# Exploring a minibinder for adenosine 5'-phosphosulfate reductase

The target is adenosine 5'-phosphosulfate reductase from Alphaproteobacteria, an enzyme of sulfate assimilation.

Target sequence: MNVATQTTTLQGAAEKTSEPSHAPRLKELRQRYVDTGMEDFVRAMITREFPGKIALVSSFGTESASLLHMVAQVDRATPIIFLDTGKLFGETQRYREQLVNHLGFTDVRRILPDPKAIAARDPKGILWSQNHDACCALRKIEPLENALKPFSAWFTGRKAYQSPTRARLQLVEWEGGYFKLNPLVTASRAEIEDYFQRHDLPRHPLEADGYLSIGCIPCTTRVAPGEDARAGRWRGTEKTECGIHAPPLAEIVPTC

Starting binder, 63 residues: MTSIDARFPNPAERAQFYLVMRELLELTPGEIYTMKEIEAEIESNPELRKLLDGFLAYRAALR

Predicted starting complex, target first:
Amino acid sequence: MNVATQTTTLQGAAEKTSEPSHAPRLKELRQRYVDTGMEDFVRAMITREFPGKIALVSSFGTESASLLHMVAQVDRATPIIFLDTGKLFGETQRYREQLVNHLGFTDVRRILPDPKAIAARDPKGILWSQNHDACCALRKIEPLENALKPFSAWFTGRKAYQSPTRARLQLVEWEGGYFKLNPLVTASRAEIEDYFQRHDLPRHPLEADGYLSIGCIPCTTRVAPGEDARAGRWRGTEKTECGIHAPPLAEIVPTC
Amino acid sequence: MTSIDARFPNPAERAQFYLVMRELLELTPGEIYTMKEIEAEIESNPELRKLLDGFLAYRAALR
Repeated sequence: MNVATQTTTLQGAAEKTSEPSHAPRLKELRQRYVDTGMEDFVRAMITREFPGKIALVSSFGTESASLLHMVAQVDRATPIIFLDTGKLFGETQRYREQLVNHLGFTDVRRILPDPKAIAARDPKGILWSQNHDACCALRKIEPLENALKPFSAWFTGRKAYQSPTRARLQLVEWEGGYFKLNPLVTASRAEIEDYFQRHDLPRHPLEADGYLSIGCIPCTTRVAPGEDARAGRWRGTEKTECGIHAPPLAEIVPTC
Repeated sequence: MTSIDARFPNPAERAQFYLVMRELLELTPGEIYTMKEIEAEIESNPELRKLLDGFLAYRAALR
């Protein structure tokens, strides 16, 4: 039931039958855009490399508006996938509405967990307290896999500075049958803050209350002054990524 | 209204309480309650304050 076992399906078979069909394209994209700035990379992916076949997956968290704004400057009709787990802050729901209106997006897809799967696997809504990975598989990974089917590529807002597991991110990755694109991978926190100020972007309302990395209510706590921004996620566990970003399914959603 | 957050020694208990309160307050389909609005409702409603106090007492007794 847990999609974390996808690692098994990625092993071995491609080596036996033929060169993976994506390998030449992955190499080409990495080489072509190695020195390309964030905004130019976003524009090239939407208009040249994946026209009509690209989405942005956004959590509408504290840093999400920067990439959303970059996409909006290219094509406001770009599909925006928002995974609504049923456990998000009301502030995030309202911030999403504010940002969508502010940026002028016309295709925002609010993706809900499958109600039958919820009834079978989490009828009381407490799976988050019992098994974080199973909860994430049910409420994020599985819905995202279905939502991505029409696309060949998707953007994430992941940045190398955000955690040790993200330090090895590349601009273009291939995973799960999709090109996964990290246009902000080398951006510093200061550059993201500068971008917010230059474009007067609305802030997530919980940021002022000490919530510096925001996901579901059960997985998010305040960050003390001087702590790392993601220290408020999964406090009391060894978990550093949501299941949708954890290996081997790492790099599906820009933030959890 | 950060005083409610300060009354929860365990983040999981805070999360459980907010999720339960949100379910109780969302009487109209599609209504959205922020954490700040949940706190305001508790502040203005003595019965909801009793529920908060009862929840905290119950959790303390389980130890």

The site spans target residues G86–R94, W128, L206–Y211 and I217–R222, a mix of helices and loops. All structures and binding outcomes here are computed, not measured. Each mutant is compared with the parent sequence, the best design up to that point. Edited residues always belong to the binder.

## 1. R14→M, L19→H, M35→A, K36→R

In helix 1, R14 grazes target T221 and L19 rests on K87, W128 and P218. In helix 2, M35 contacts F89, and the M35 and K36 backbones hydrogen-bond to E91. Could these edits cost the binder some grip?

Yes, the predicted grip loosens greatly, and no reliable pose emerges. Polar histidine and short alanine may both weaken hydrophobic packing.

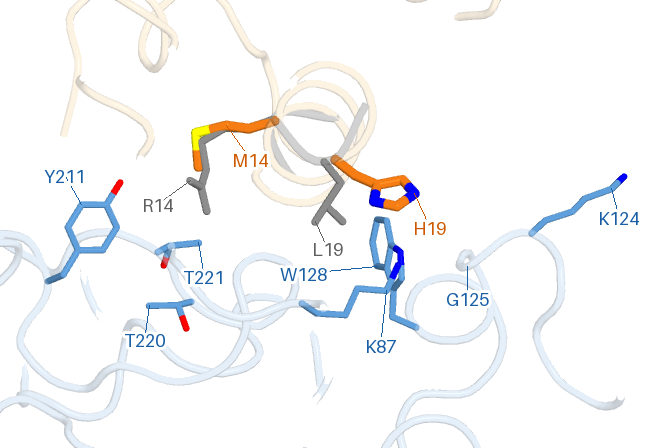
L19→H and R14→M on the parent's pose near target K87, W128 and T221, with old side chains gray, new ones orange and target residues blue. These views use one predicted model apiece and draw its polar contacts as dashes; the text follows the consensus of the predictions, so the two can differ.

## 2. Q16→V, I32→D

Q16 in helix 1 brushes target W128. Loop residue I32 lies against G90 and Q93, its backbone hydrogen-bonded to R94. Where does this mutant stand?

Behind the parent sequence in predicted binding, with its placement uncertain. Aspartate may be a poor substitute for a nonpolar packing residue.

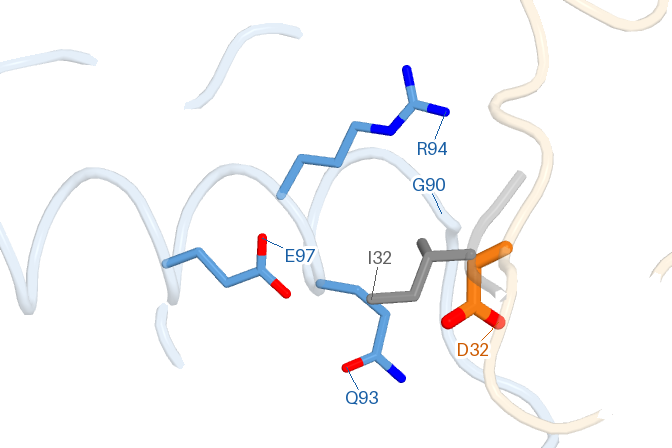
I32→D beside target G90, Q93 and R94.

## 3. A15→K, L19→M

A15 in helix 1 nestles against target W128, I217 and P218, sharing that patch with L19. Gain, loss or wash?

A large predicted loss, without a dependable pose. A long, charged lysine probably fits badly into this hydrophobic spot, though methionine may contribute.

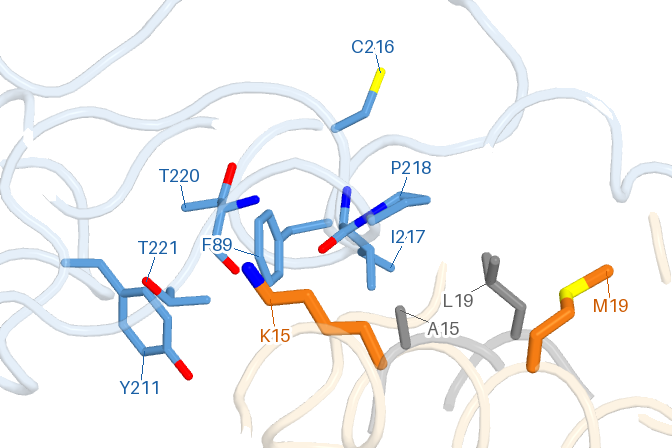
A15→K and L19→M on the parent's pose near target I217 and P218.

## 4. Y33→P, E39→A

Loop residue Y33 skims target G90, while E39 in helix 2 makes no lasting contact. Would you expect these edits to destabilise the complex?

No, the complex is likely stabilised, and this mutant becomes the parent sequence. P33 only grazes G90 and R94, but binder E31 gains a salt bridge to R94. Proline may stiffen the loop in a useful shape, although its effect cannot be separated from alanine's.

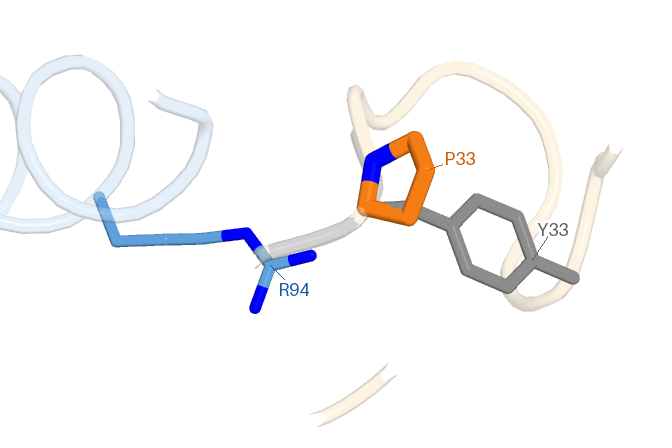
Y33→P beside target R94.

## 5. A12→I, A15→L, L19→M, T34→A

A12, A15 and L19 all meet target W128, with A15 and L19 also against I217 and P218. Loop residue T34 covers G90, E91 and R94. Should this mutant be a priority to make?

No, predicted binding falls sharply and the pose is unresolved. Bulkier side chains may crowd helix 1 off the target, while alanine at 34 offers less packing surface.

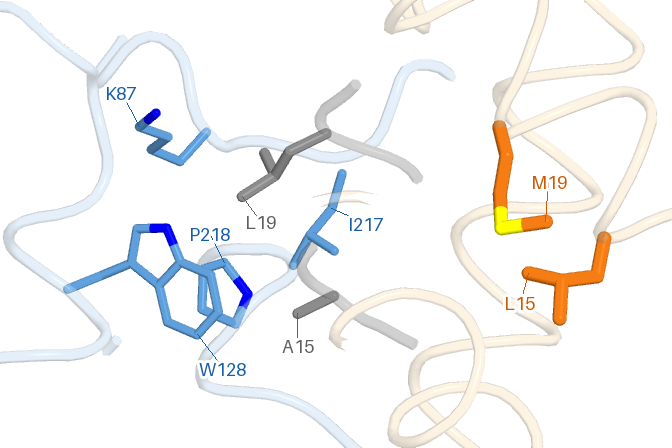
A15→L and L19→M on the parent's pose near target W128, I217 and P218.

## 6. R14→L, L19→I

R14 now hydrogen-bonds to target Y211, and L19 spans K87, W128, I217 and P218. Could these edits weaken the binder's hold?

Yes, the modelled hold is far weaker, and the binder sits differently. L14 has no lasting contact, and I19 keeps only I217. Leucine cannot make arginine's hydrogen bond, and isoleucine's earlier branch may fit the patch poorly.

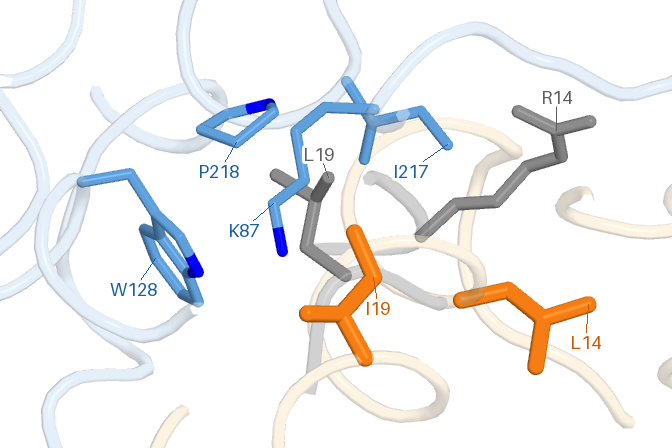
L19→I and R14→L near target W128, I217 and P218, with the parent laid onto the new pose.

## 7. M35→N, E37→Y

M35 lies against target F89, L206 and Y211, while E37, also in helix 2, forms a salt bridge with R94. How does this mutant compare?

It is predicted to trail the parent sequence badly, with no trustworthy pose. The likely causes are a polar amide among hydrophobic neighbours and the lost charge pair.

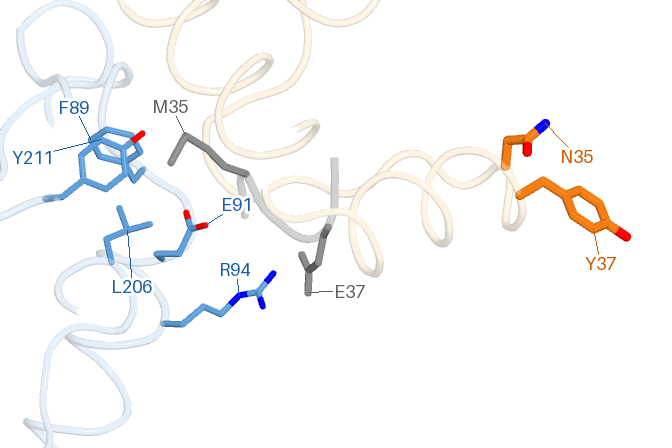
M35→N and E37→Y on the parent's pose near target F89, R94, L206 and Y211.

## 8. A12→L, L19→M

Both original residues lean on target W128, and L19 also reaches K87, I217 and P218. Is this a gain, a loss or a wash?

A heavy predicted loss, with no clear placement. Both replacements are hydrophobic, suggesting that shape matters here too.

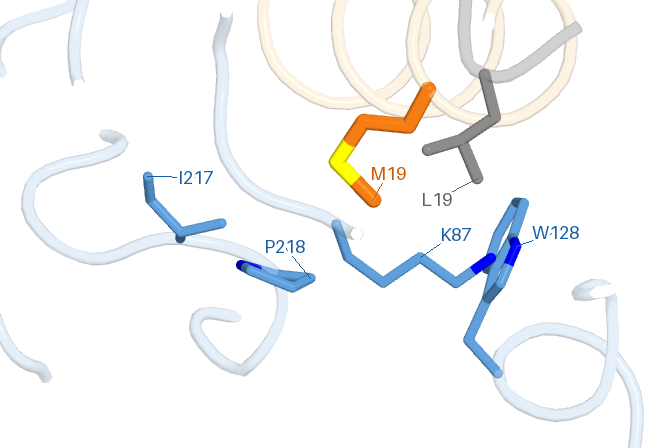
L19→M among target K87, W128, I217 and P218.

## 9. M35→L, Y58→E

M35 contacts target F89, L206 and Y211, with a backbone hydrogen bond to E91. Y58 in helix 3 has no persistent contact. Would these edits destabilise the complex?

No, it is predicted to be more stable, and both edits enter the parent sequence. L35 keeps F89 and the hydrogen bond and now presses against E91, but loses L206 and Y211. Leucine may supply hydrophobic bulk with less flexibility, though E58 could help indirectly.

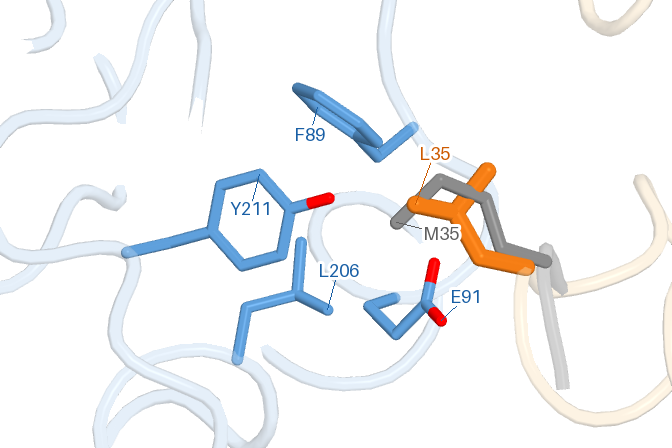
M35→L near target F89, E91, L206 and Y211.

## 10. E43→D, R59→V

Neither E43 in helix 2 nor R59 in helix 3 consistently touches the target. Does this mutant deserve priority?

No, predicted binding drops. The new residues also stay clear, yet binder R14 loses its hydrogen bond to Y211 and binder R22 its packing against G86. Aspartate and valine are poorer helix formers, so the fold may shift.

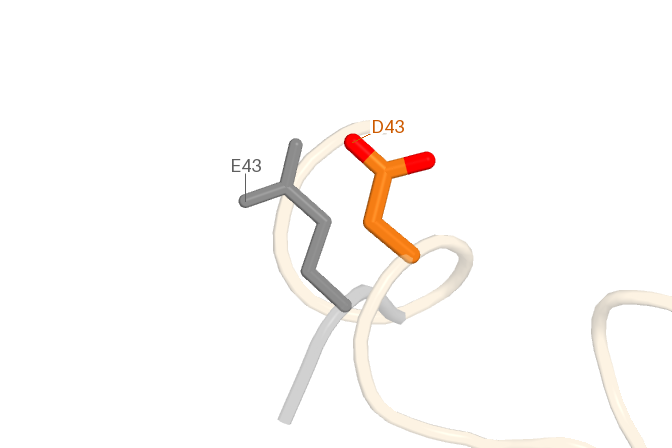
E43→D, with no target residue close enough to draw.

## 11. Y18→N, I32→S

Y18 in helix 1 brushes target I217, and I32 rests on G90 and Q93. Could the binder lose grip here?

Yes, the computed grip slackens greatly, leaving no credible pose. Both edits trade hydrophobic surface for small polar groups, which probably pack less well.

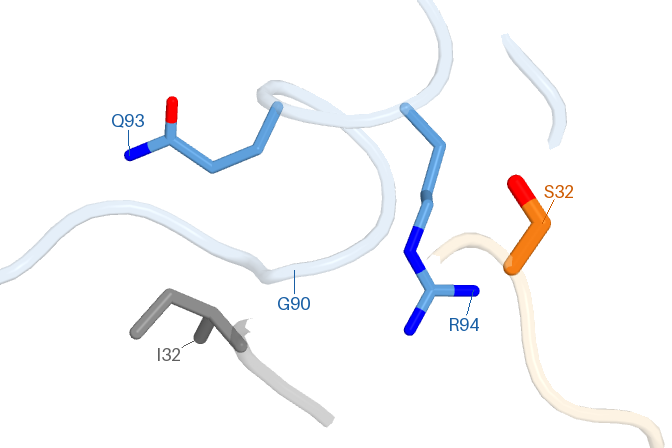
I32→S on the parent's pose near target G90, Q93 and R94.

## 12. P11→W, Q16→K

In helix 1, P11 currently has no stable contact, while Q16 lies against target W128. Where does this mutant rank?

Far behind the parent sequence in predicted binding. In a different pose, W11 meets D209, while K16 contacts F89, Y211, I217 and T220 and hydrogen-bonds to the backbones of the last two. These contacts apparently do not make up for the original arrangement.

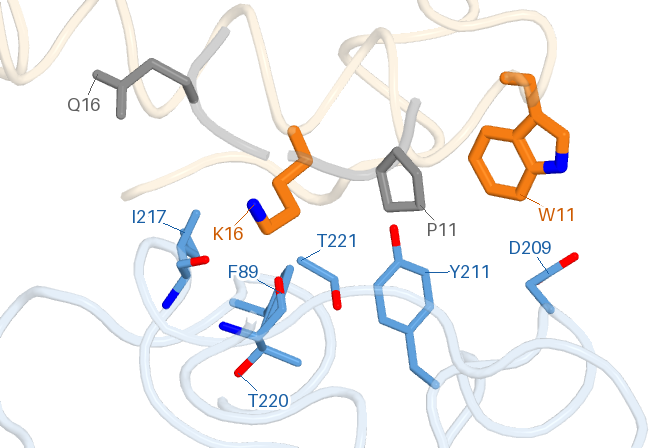
Q16→K and P11→W near target D209, Y211, I217 and T220, with the parent laid onto the new pose.

## 13. M1→Q, R14→K, L19→A, K36→V

M1, at the binder's tip, touches target R222, and R14 hydrogen-bonds to Y211 and the T220 backbone. L19 covers the W128 patch, and K36 skims E91. Gain, loss or wash?

A steep predicted loss, with the pose undetermined. Alanine probably underfills the patch, and lysine may not reproduce arginine's hydrogen bonds.

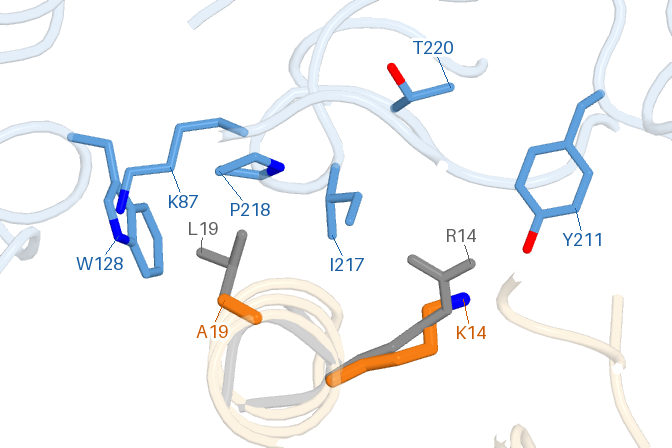
L19→A and R14→K on the parent's pose near target W128, Y211 and T220.

## 14. R22→Q, T34→I

R22 in helix 1 hydrogen-bonds to the backbones of target G86 and L88. T34 sits against G90, E91 and R94. Is the complex likely to be destabilised?

Yes, severely in the prediction, and no convincing pose forms. Isoleucine may suit threonine's charged surroundings poorly, and glutamine has less reach than arginine, but neither edit is tested alone.

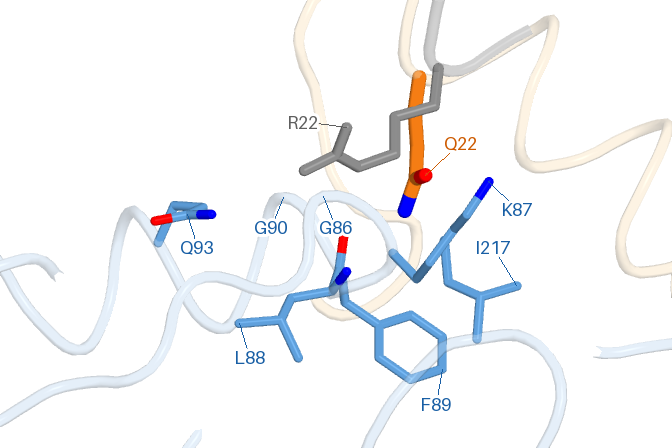
R22→Q on the parent's pose near target G86 and L88.

## 15. M1→S, D5→L

In the binder's opening loop, M1 rests on target R222 and D5 forms a salt bridge with it. Should this mutant be made ahead of its parent?

No, predicted binding falls a long way. S1 has no lasting contact and L5 merely grazes Y211. Binder K36 gains a salt bridge to D209, but R14 loses its bond to Y211, and R22 and L35 lose packing. Releasing R222 may unsettle the wider interface.

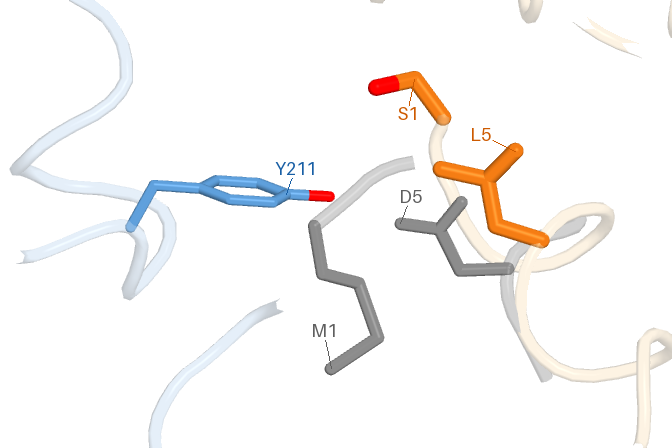
M1→S and D5→L near target Y211, with the parent laid onto the new pose.

## 16. A12→M, L19→G

A12 now only brushes target W128, while L19 still contacts K87, W128, I217 and P218. Could these edits loosen the grip?

Yes, the predicted grip is much looser, with no settled pose. Glycine removes the packing side chain and may weaken the helix as well.

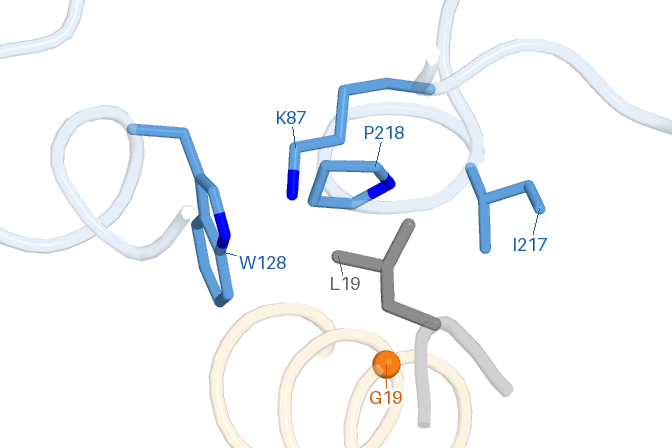
L19→G beside target K87, W128, I217 and P218.

## 17. A12→S, R22→N, P29→T, I32→V

A12 skims target W128, and R22 hydrogen-bonds to the G86 and L88 backbones. P29, at the end of helix 1, has no regular contact. I32 lies on G90 and Q93, its backbone bonded to R94. Where does this mutant stand?

Ahead of the parent sequence in predicted binding, so all four edits are kept. S12 grazes W128, T29 stays clear, and N22 only brushes L88 and I217, so arginine's hydrogen bonds appear dispensable here. V32 retains G90 and the R94 bond.

Binder P33 gains a backbone-to-backbone hydrogen bond with G90 and L35 reaches L206, while T34 leaves G90. The loop may seat better, but no single edit can be credited.

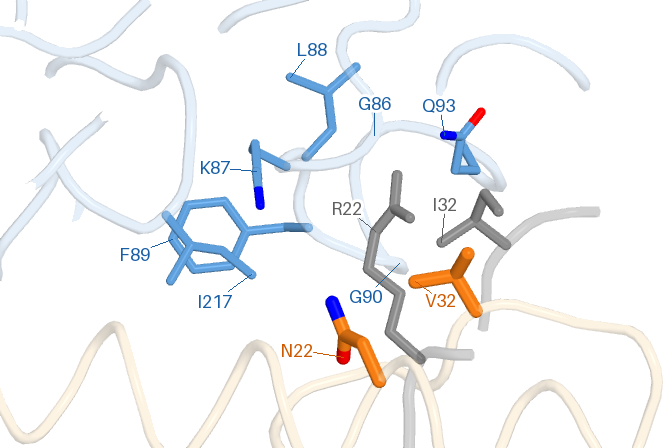
I32→V and R22→N near target G86, L88, G90 and I217.

## What does this target want from a binder?

The best design comes from mutant 17 and carries the edits of mutants 4 and 9. Its predicted binding is far better than the starting binder's, and its interface is modelled with confidence.

Final sequence: MTSIDARFPNPSERAQFYLVMNELLELTTGEVPTLKEIAAEIESNPELRKLLDGFLAERAALR

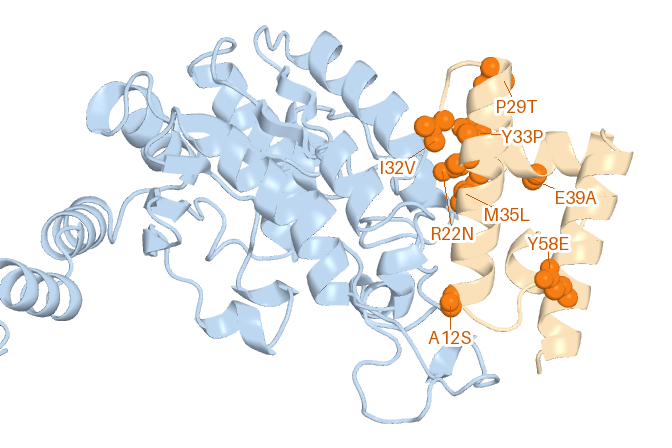
The final complex, with the target pale blue, the binder pale orange and side chains that differ from the start as orange spheres.

The predictions favor closely fitted hydrophobic packing: small A15 and a leucine at 19 against target W128, I217 and P218, supported by binder Q16 and Y18. Every mutant altering L19 fares far worse, though always alongside other edits. A second anchor, binder L35, meets F89, L206 and Y211.

Around these anchors, the predictions favor acidic D5 facing target R222, acidic E31 and E37 facing R94, and R14 hydrogen-bonding to Y211 and T220. Binder V32, P33 and T34 follow the target's G90–R94 stretch, with backbone hydrogen bonds from positions 32, 33 and 35.

Since edits come in groups, the warnings are inferences. Avoid bulk at 12 and 15, replacements for L19 or R14, polar residues at 32 and 35, and removal of the acidic partners of the target's arginines. Even edits away from the interface can shift predicted binding.